An antibody Fv against a phage SGNH hydrolase domain protein

The starting design was an antibody Fv modelled against a largely helical surface of an SGNH hydrolase domain-containing protein from an uncultured Caudovirales phage.

Target sequence: MLECLIVGDSIAVGTSNVKMECESYAKSGINSSNWNKKYKDVNLKSEVVIISLGSNDYKGIDTEKEIKLLRNKVKASRVYWILPAIKPHVQDIVKKVAEENGDIILPITRLQKDGIHPSWAGYKELAEKAK

Starting design: VH: QVQLVESGGNVVQPGRSLRLSCTASGFTSKYYVMHWVRQAPDKGLEWVAIIFQKGDLQFYADSVKGRFTISRDNSKDTLYLQMNSLRAEDTAVYYCAKGPSKYPLTFDMDVWGQGTTVTVSS VL: DIQMTQSPSTLSASVGDRVTITCRASQSVKSYLAWYQQKPGKAPKLLIYKASTLQSGVPSRFSGSGSGTEFTLTISGLQPDDFATYYCQQGYDKATFGQGTKVEIK

Backbone model:
């Protein structure tokens, strides 16, 4: 049984560098649509699943459709969504999908100067809170 | 038995580039965060950069960000520091160092190399 | 960046003395604080990590305490081998060293 799984974009990549016990399916700069295409055949079964997607979605992407597609494939005891620090519309979609599935939102409380990526302390906090 | 050895220090002119290497032996480096720390002549320690175990996450001191790049080749147990646009204030002994614990991230540094000297002067 | 300020900068002491070095952070670093010893021409040596945990092989006369913004390194019964420069280092957000405290013979 896989203990935990991290999926998504550059924030998922960074988190997987801190939370080493998790397997990861993550790529820096990836949007939600391309994530689904690249990882369409991956088995998303784990005790814990941590998801970071949406920060790289442009206006042509139906973020809600794409993250629901991913979420419907997840088989886990606990699912965490790292809330994007940008794009309020995307933030609302992530909150909505998480609520609909009884999932847990992890806000990024400490950011780098770019306002997008967690700081060193931010990554440590995400890894610690995603039990 | 556990050892880190730096190399590549040299005397260079301002604006030039230099690449430092650090080779690990006696342990498997991929399980540990790795750091570069420097010390200017008769000065204190200054942290320069960290690279995480997988090599995909790095952080830099503000004084070097945009000019220096830390990287690692885990298949060779080797850490690198690419230093571009060198300045006189980059003159220092450069140490590589490892974190003390497999996987856990406490960011203290238990094994240090002997250092390699970089001098930037015209 | 988080600034780390050590005091005193220089400390004169005799063998057998109890010496105390303090380190203050500009913001909370929780317990992510380490202490190092450095002798001239040598690389630093880790003494204490997680504010109060003694590194393996370090004599028990070294102890650390504190959390948040205030930290202390104590040497109980100073020995000749302990005359060196000591650095604190936070690892909460990036790594930042204090400026150092030189412990000299009185």
């Amino acid at each position: 049984m896989l203990e935990c799984l991290i999926v998504g974009d550059s924030i998922a990549v960074g988190t997987s560098n801190v939370k080493m016990e998790c397997e990861s399916y993550a790529k820096s700069g990836i949007n939600s649509s391309n994530w689904n295409k690249k990882y369409k055949d991956v088995n998303l079964k784990s005790e814990v699943v941590i998801i970071s997607l949406g920060s790289n979605d442009y206006k042509g992407i139906d973020t809600e459709k794409e993250i629901k597609l991913l979420r419907n494939k997840v088989k886990a005891s606990r699912v965490y969504w790292i809330l994007p620090a940008i794009k309020p519309h995307v933030q609302d979609i992530v909150k909505k999908v998480a609520e609909e599935n009884g999932d847990i939102i992890l806000p990024i409380t400490r950011l780098q100067k770019d306002g997008i990526h967690p700081s060193w302390a931010g990554y440590k906090e995400l890894a610690e809170k995603a039990k | 038995q556990v050892q880190l050895v730096e190399s590549g220090g040299n005397v260079v002119q301002p604006g030039r580039s230099l690449r430092l290497s650090c080779t690990a032996s006696g342990f498997t480096s991929k399980y540990y965060v790795m750091h570069w720390v420097r010390q200017a002549p008769d000065k204190g320690l200054e942290w320069v950069a960290i690279i995480f175990q997988k090599g995909d996450l790095q952080f830099y001191a503000d004084s070097v960000k945009g000019r220096f790049t830390i990287s690692r080749d885990n298949s060779k147990d080797t850490l690198y520091l690419q230093m571009n646009s060198l300045r006189a204030e980059d003159t220092a002994v450069y140490y590589c160092a490892k974190g003390p614990s497999k996987y856990p991230l406490t960011f203290d540094m238990d094994v240090w190399g002997q250092g390699t000297t970089v001098t930037v002067s015209s | 960046d988080i600034q780390m300020t050590q005091s005193p900068s220089t400390l004169s002491a005799s063998v057998g003395d109890r010496v105390t070095i303090t380190c203050r952070a500009s913001q909370s670093v929780k317990s992510y604080l380490a202490w190092y010893q450095q002798k001239p021409g040598k690389a630093p040596k880790l003494l204490i990590y997680k504010a109060s945990t003694l590194q393996s092989g370090v004599p028990s006369r070294f102890s650390g305490s504190g959390s948040g913004t205030e930290f202390t390194l104590t040497i109980s019964g100073l020995q000749p081998d302990d005359f060196a420069t000591y650095y604190c280092q936070q690892g909460y957000d990036k790594a930042t060293f204090g400026q150092g405290t030189k412990v000299e013979i009185k």

Numbering is sequential along each chain; binder residues are marked VH or VL, and unmarked residues belong to the target. Target Trp120 lay between the chains, surrounded by VH Trp47, Ile50, Phe59 and Phe107 and by VL Asp93 and Lys94. CDR-H2 also ran along the target from Val13 to Met20, while VH Asp62 formed a salt bridge with Lys113. Structures and outcomes were computed rather than measured, each effect coming from a comparison of predicted interfaces.

(1) Given VH p.Phe59Leu, p.Leu105Tyr and p.Phe107Ile, predicted binding dropped sharply, and the starting design was kept. In CDR-H2, VH Phe59 had rested against Gln112, Ser119, Trp120 and Tyr123; in CDR-H3, VH Leu105 had met Val18 and VH Phe107 had met Trp120. The variant could not be placed reliably, so lost aromatic packing around Trp120 was only a possible cause.

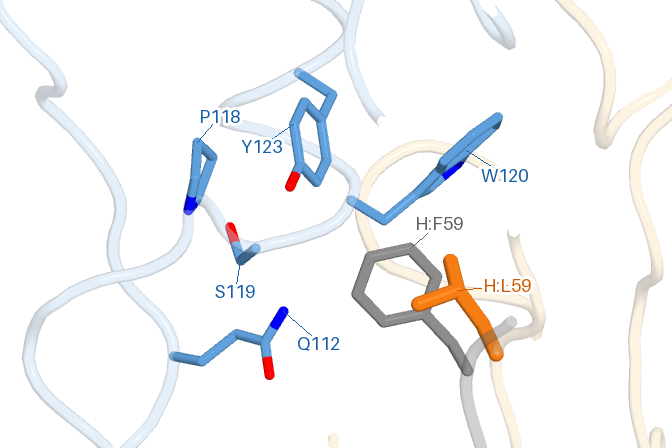
VH p.Phe59Leu, with the old side chain gray, the new one orange, and target residues including Trp120 and Tyr123 blue. Dashes in these pictures mark polar contacts in a single prediction; the text goes by what most predictions agree on, which may be fewer bonds.

(2) With VL p.Asp93Glu, predicted binding went up. This CDR-L3 aspartate had touched Trp120 and hydrogen-bonded to its backbone. Glutamate kept that bond, added others to Ser119 and the Ala121 backbone, and formed a salt bridge with Arg110. Its extra methylene probably supplied the reach, outweighing the loss of the VH Tyr103 contact with Met20 and the VL Tyr92 bond to Arg110. The variant became the best design so far.

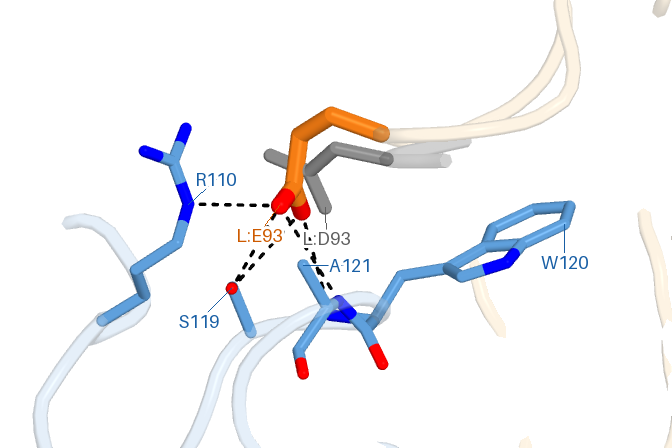
VL p.Asp93Glu with target Arg110, Ser119, Trp120 and Ala121.

(3) Our model suggested that VH p.Phe59Met and p.Leu105Gly with VL p.Tyr92Ile greatly hindered recognition of the target. They removed the ring beside Trp120 and Tyr123, the side chain against Val18, and the CDR-L3 ring against Ala121. No dependable complex emerged to show which loss mattered most.

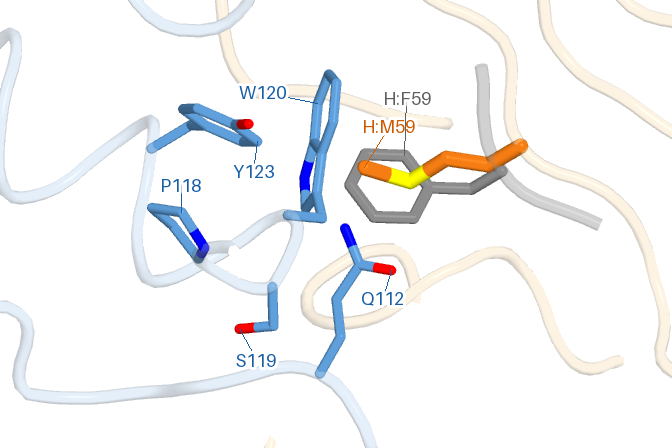
VH p.Phe59Met with target Gln112, Ser119, Trp120 and Tyr123.

(4) Model output for VH p.His35Tyr and p.Phe59Arg with VL p.Tyr92Lys indicated severely impaired binding. VH His35 in CDR-H1, which had only grazed Trp120, became bulkier, and two aromatic contact residues became positively charged. Their new contacts were unknown because the variant's placement was uncertain.

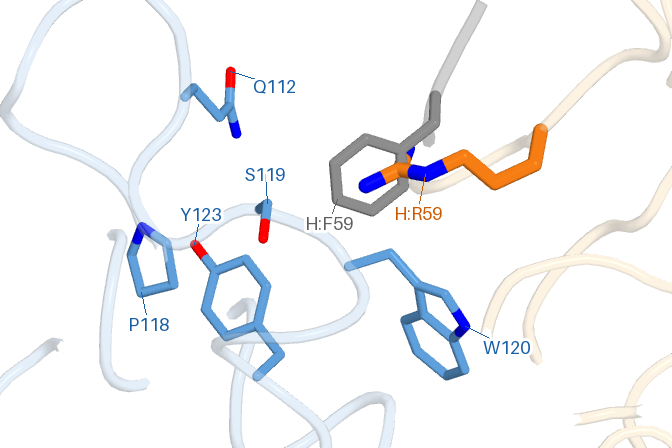
VH p.Phe59Arg with target Gln112, Ser119, Trp120 and Tyr123.

(5) With VH p.Phe59Arg alone, the Fv was predicted to bind far more loosely. Again no reliable arrangement was found. This replacement was thus sufficient for a large loss, plausibly because a flexible, charged side chain suited the aromatic surface of Trp120 and Tyr123 poorly.

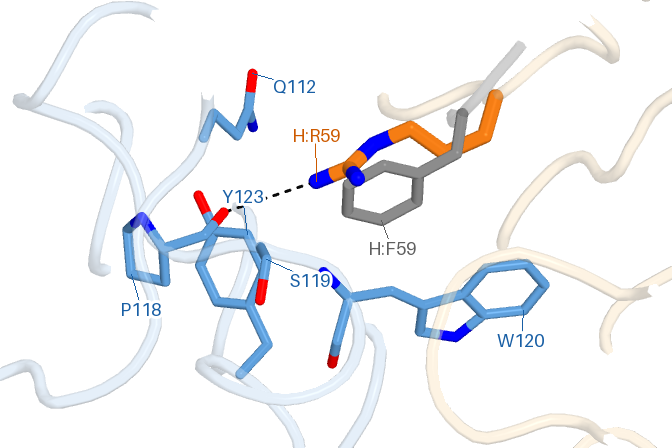
VH p.Phe59Arg beside target Pro118, Ser119, Trp120 and Tyr123.

(6) When VH p.Phe59Met was introduced alone, the modelled complex was weaker. Methionine still lay against Trp120 and Tyr123 but no longer against Gln112 or Ser119, and a restored contact between VH Tyr103 and Met20 did not compensate. Hydrophobicity apparently preserved part of the fit, while the broad phenyl ring covered more of the site.

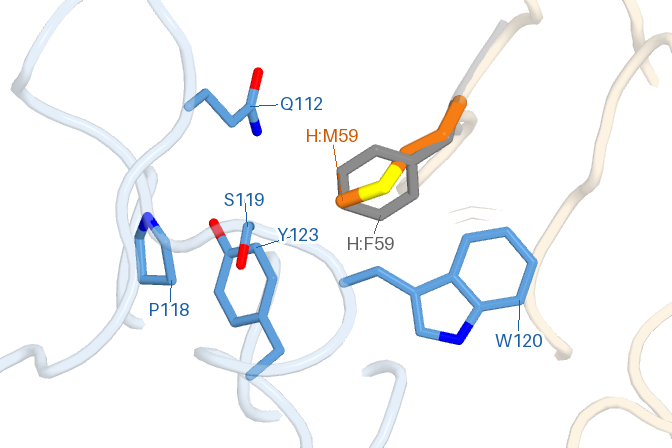
VH p.Phe59Met beside target Gln112, Pro118, Trp120 and Tyr123.

(7) Given VH p.Asp56Ser, p.Leu57Thr and p.Leu105Ile, predicted binding fell steeply. VH Ser56 hydrogen-bonded to Asn17 but lacked the aspartate's contact with Val13, while VH Ile105 still met Val18. VH Thr57 scarcely reached Gly14, Asn17 and Tyr123, which leucine had covered, making the shorter side chain a plausible contributor. VL Lys30 and Tyr92 gained polar contacts with Glu125, but the salt bridge to Lys113 and the VL Glu93 bond to Trp120 disappeared.

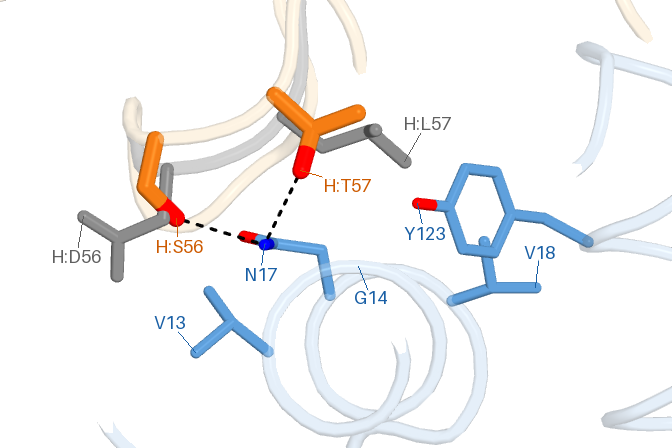
VH p.Leu57Thr and p.Asp56Ser with target Val13, Gly14, Asn17 and Tyr123.

(8) With VH p.Phe52Tyr, computed binding went up. Both rings sat against Asn17 and Val18 from CDR-H2, so the hydroxyl was accommodated without sacrificing packing, although the contacts did not explain the gain. The replacement joined VL Glu93 in the best design so far.

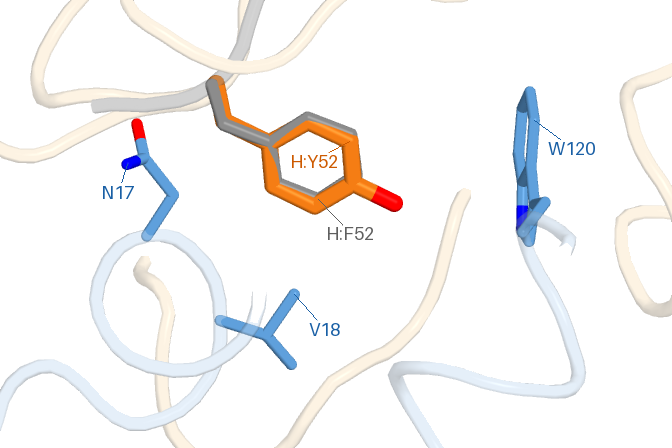
VH p.Phe52Tyr with target Asn17, Val18 and Trp120.

(9) Our model suggested that VH p.Asp56Ala and p.Lys102Arg with VL p.Tyr92Leu strongly hindered recognition. VH Ala56 kept the backbone bond to Asn17 but lost Val13, and VH Arg102 in CDR-H3 gave up the lysine's contact with Met20. VL Tyr92 had lain against Arg110 and Ala121 and hydrogen-bonded to Glu125; leucine, lacking both ring and hydroxyl, only brushed the target. A backbone bond to Asn17 was gained elsewhere and one to Trp120 lost. The cost may have been cumulative.

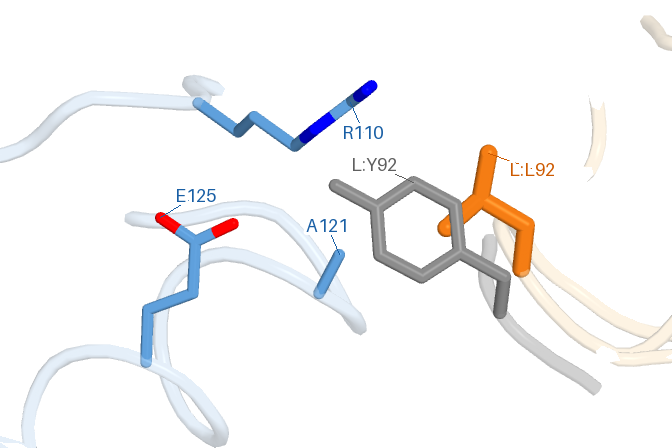
VL p.Tyr92Leu with target Arg110, Ala121 and Glu125.

(10) Model output for VL p.Ala95Gly indicated impaired binding. The alanine's marginal contact with Trp120 vanished. VH Trp47 and VL Lys94 also left Trp120, and VH Asp56 left Val13, although VH Tyr52 and Tyr103 gained packing. Glycine may have loosened CDR-L3 and shifted its neighbours.

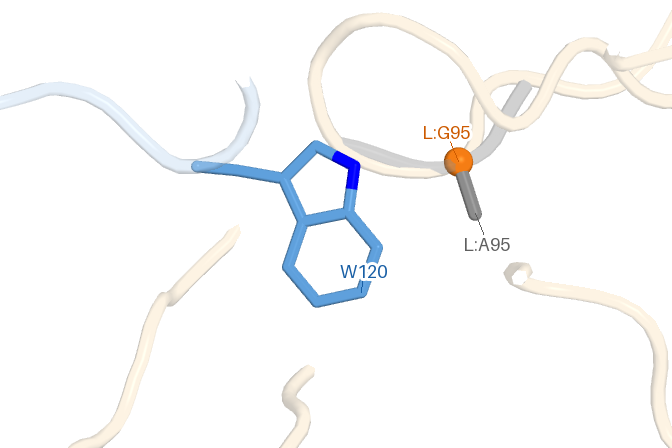
VL p.Ala95Gly with target Trp120.

(11) With VH p.Asp56Gly, p.Phe59Gly and p.Phe107Tyr, the Fv was expected to bind much more loosely. The glycines removed side chains facing Val13 and the Trp120–Tyr123 patch, and tyrosine added a hydroxyl to a ring beside Trp120. No trustworthy geometry resulted. Earlier variants pointed to the loss of VH Phe59, but its share was not isolated here.

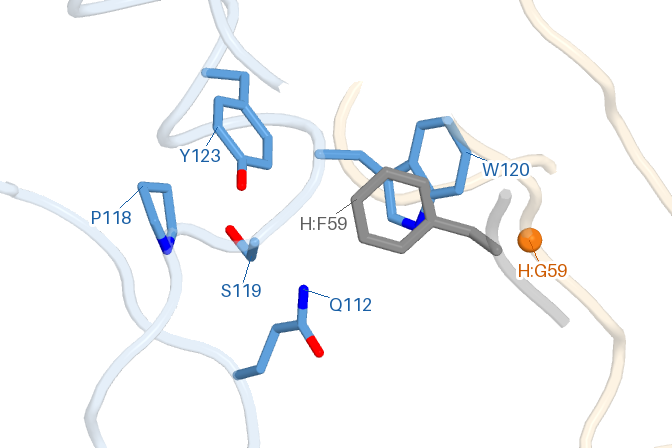
VH p.Phe59Gly with target Gln112, Ser119, Trp120 and Tyr123.

(12) When VH p.Asp56His was introduced, the predicted complex was weaker. Histidine retained both the Val13 contact and the backbone bond to Asn17, so local contacts did not explain the decline. The only loss was across the interface, where VL Tyr32 no longer hydrogen-bonded to Lys124.

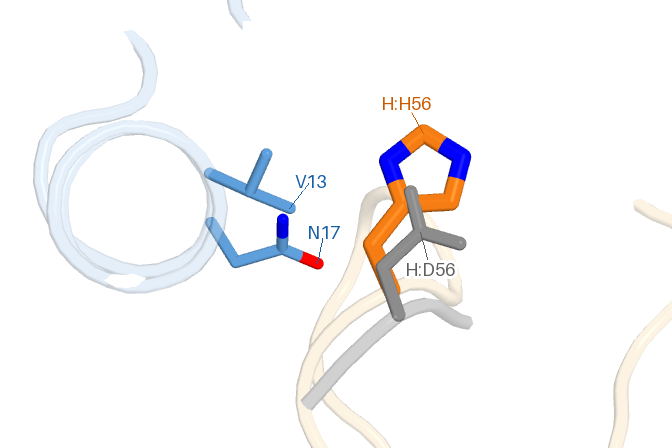
VH p.Asp56His with target Val13 and Asn17.

(13) Given VL p.Gln55Asp, p.Gly91Asn and p.Lys94Gly, predicted binding rose. VL position 55, in CDR-L2, had no persistent target contact before or after. VL Asn91 kept the glycine's backbone bond to Trp120, and VL Gly94 only skimmed that tryptophan where lysine had packed. No new contact accounted for the gain, though a more negative VL might have suited Arg110 and Lys124. All three replacements entered the best design so far.

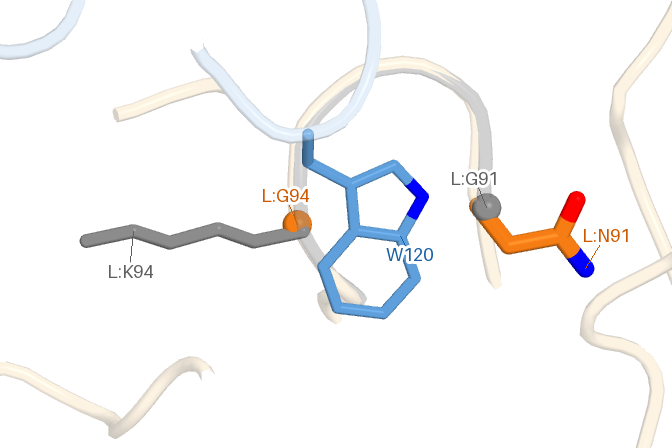
VL p.Gly91Asn and p.Lys94Gly with target Trp120.

(14) With VH p.Lys102Pro and p.Phe107Asp plus VL p.Ala95Gly, computed binding stayed about level, and the variant was not adopted. VH Asp107 still touched Trp120, adding a hydrogen bond to it and a salt bridge with Lys124. VH position 102 remained without a stable contact, and VL position 95 remained marginal. Elsewhere, hydrogen bonds to Trp120, Arg110 and the Ser16 side chain appeared, while ones to Asn17 and the Ser16 backbone were lost, possibly balancing out.

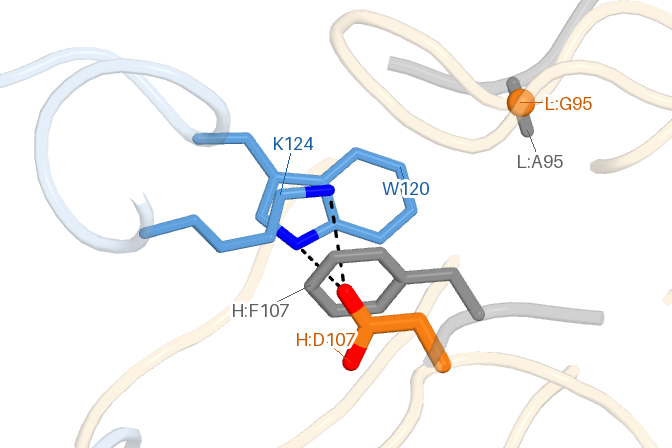
VH p.Phe107Asp and VL p.Ala95Gly with target Trp120 and Lys124.

(15) Our model suggested that VH p.Phe107Asp alone hindered recognition. Aspartate again bonded to Trp120 and Lys124, and VH Tyr52 and Lys54 gained hydrogen bonds. However, VH Leu57 lost its backbone bond to Asn17, VH Phe59 its contact with Gln112, and VH Asp62 its salt bridge. The new polar contacts apparently did not repay these losses and the removal of the ring, a cost that the accompanying replacements in variant 14 seemed to offset.

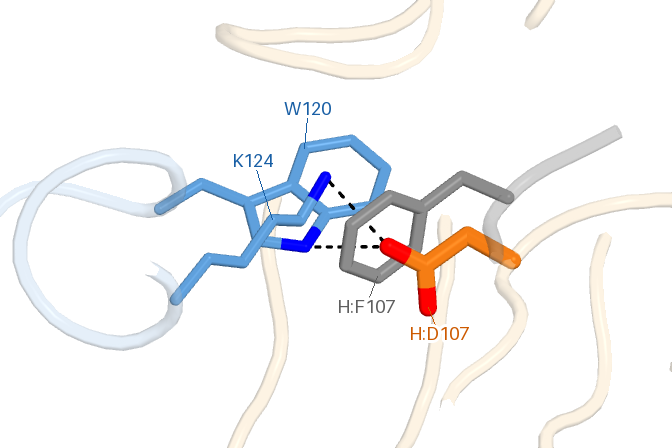
VH p.Phe107Asp with target Trp120 and Lys124.

The best design overall was variant 13, carrying VH p.Phe52Tyr and VL p.Gln55Asp, p.Gly91Asn, p.Asp93Glu and p.Lys94Gly. Its interface was modelled with confidence, and its predicted binding was far better than that of the starting design.

Final design: VH: QVQLVESGGNVVQPGRSLRLSCTASGFTSKYYVMHWVRQAPDKGLEWVAIIYQKGDLQFYADSVKGRFTISRDNSKDTLYLQMNSLRAEDTAVYYCAKGPSKYPLTFDMDVWGQGTTVTVSS VL: DIQMTQSPSTLSASVGDRVTITCRASQSVKSYLAWYQQKPGKAPKLLIYKASTLDSGVPSRFSGSGSGTEFTLTISGLQPDDFATYYCQQNYEGATFGQGTKVEIK

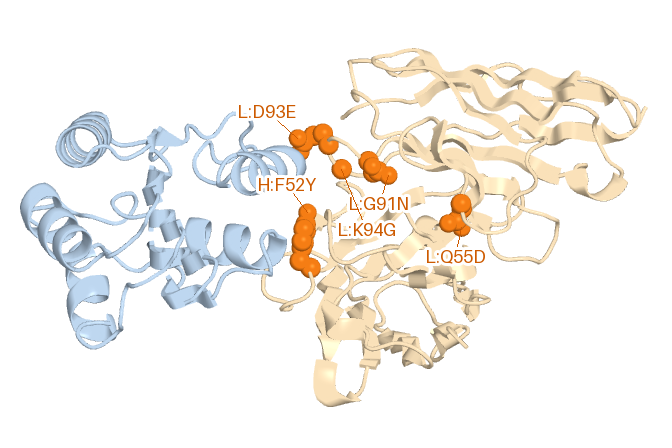
The whole final complex, with the target pale blue, the binder pale orange, and side chains that differ from the start as orange spheres.

The predictions favored a binder that enclosed target Trp120 with aromatic and aliphatic side chains: VH Trp47, Ile50, Phe59 and Phe107. Along the helix bearing Asn17, they favored tyrosine at VH 52, aspartate at VH 56 and, less certainly, leucine at VH 57. Polar contacts completed the site, with VL Glu93 long enough to reach Arg110, VH Asp62 paired with Lys113, and VL Lys30 and Tyr92 engaging Glu125. VL Asp55, Asn91 and Gly94 were supported only as a group.

The predictions argued most consistently against replacing VH Phe59, where methionine was costly and arginine far more so. They also disfavored, as single replacements, histidine at VH 56, aspartate at VH 107 and glycine at VL 95. Replacing VL Tyr92 or VH Leu105 fared poorly, but was tried only in combinations. Extra hydrogen bonds and salt bridges did not reliably improve predicted binding when they came at the expense of a hydrophobic side chain that already fitted.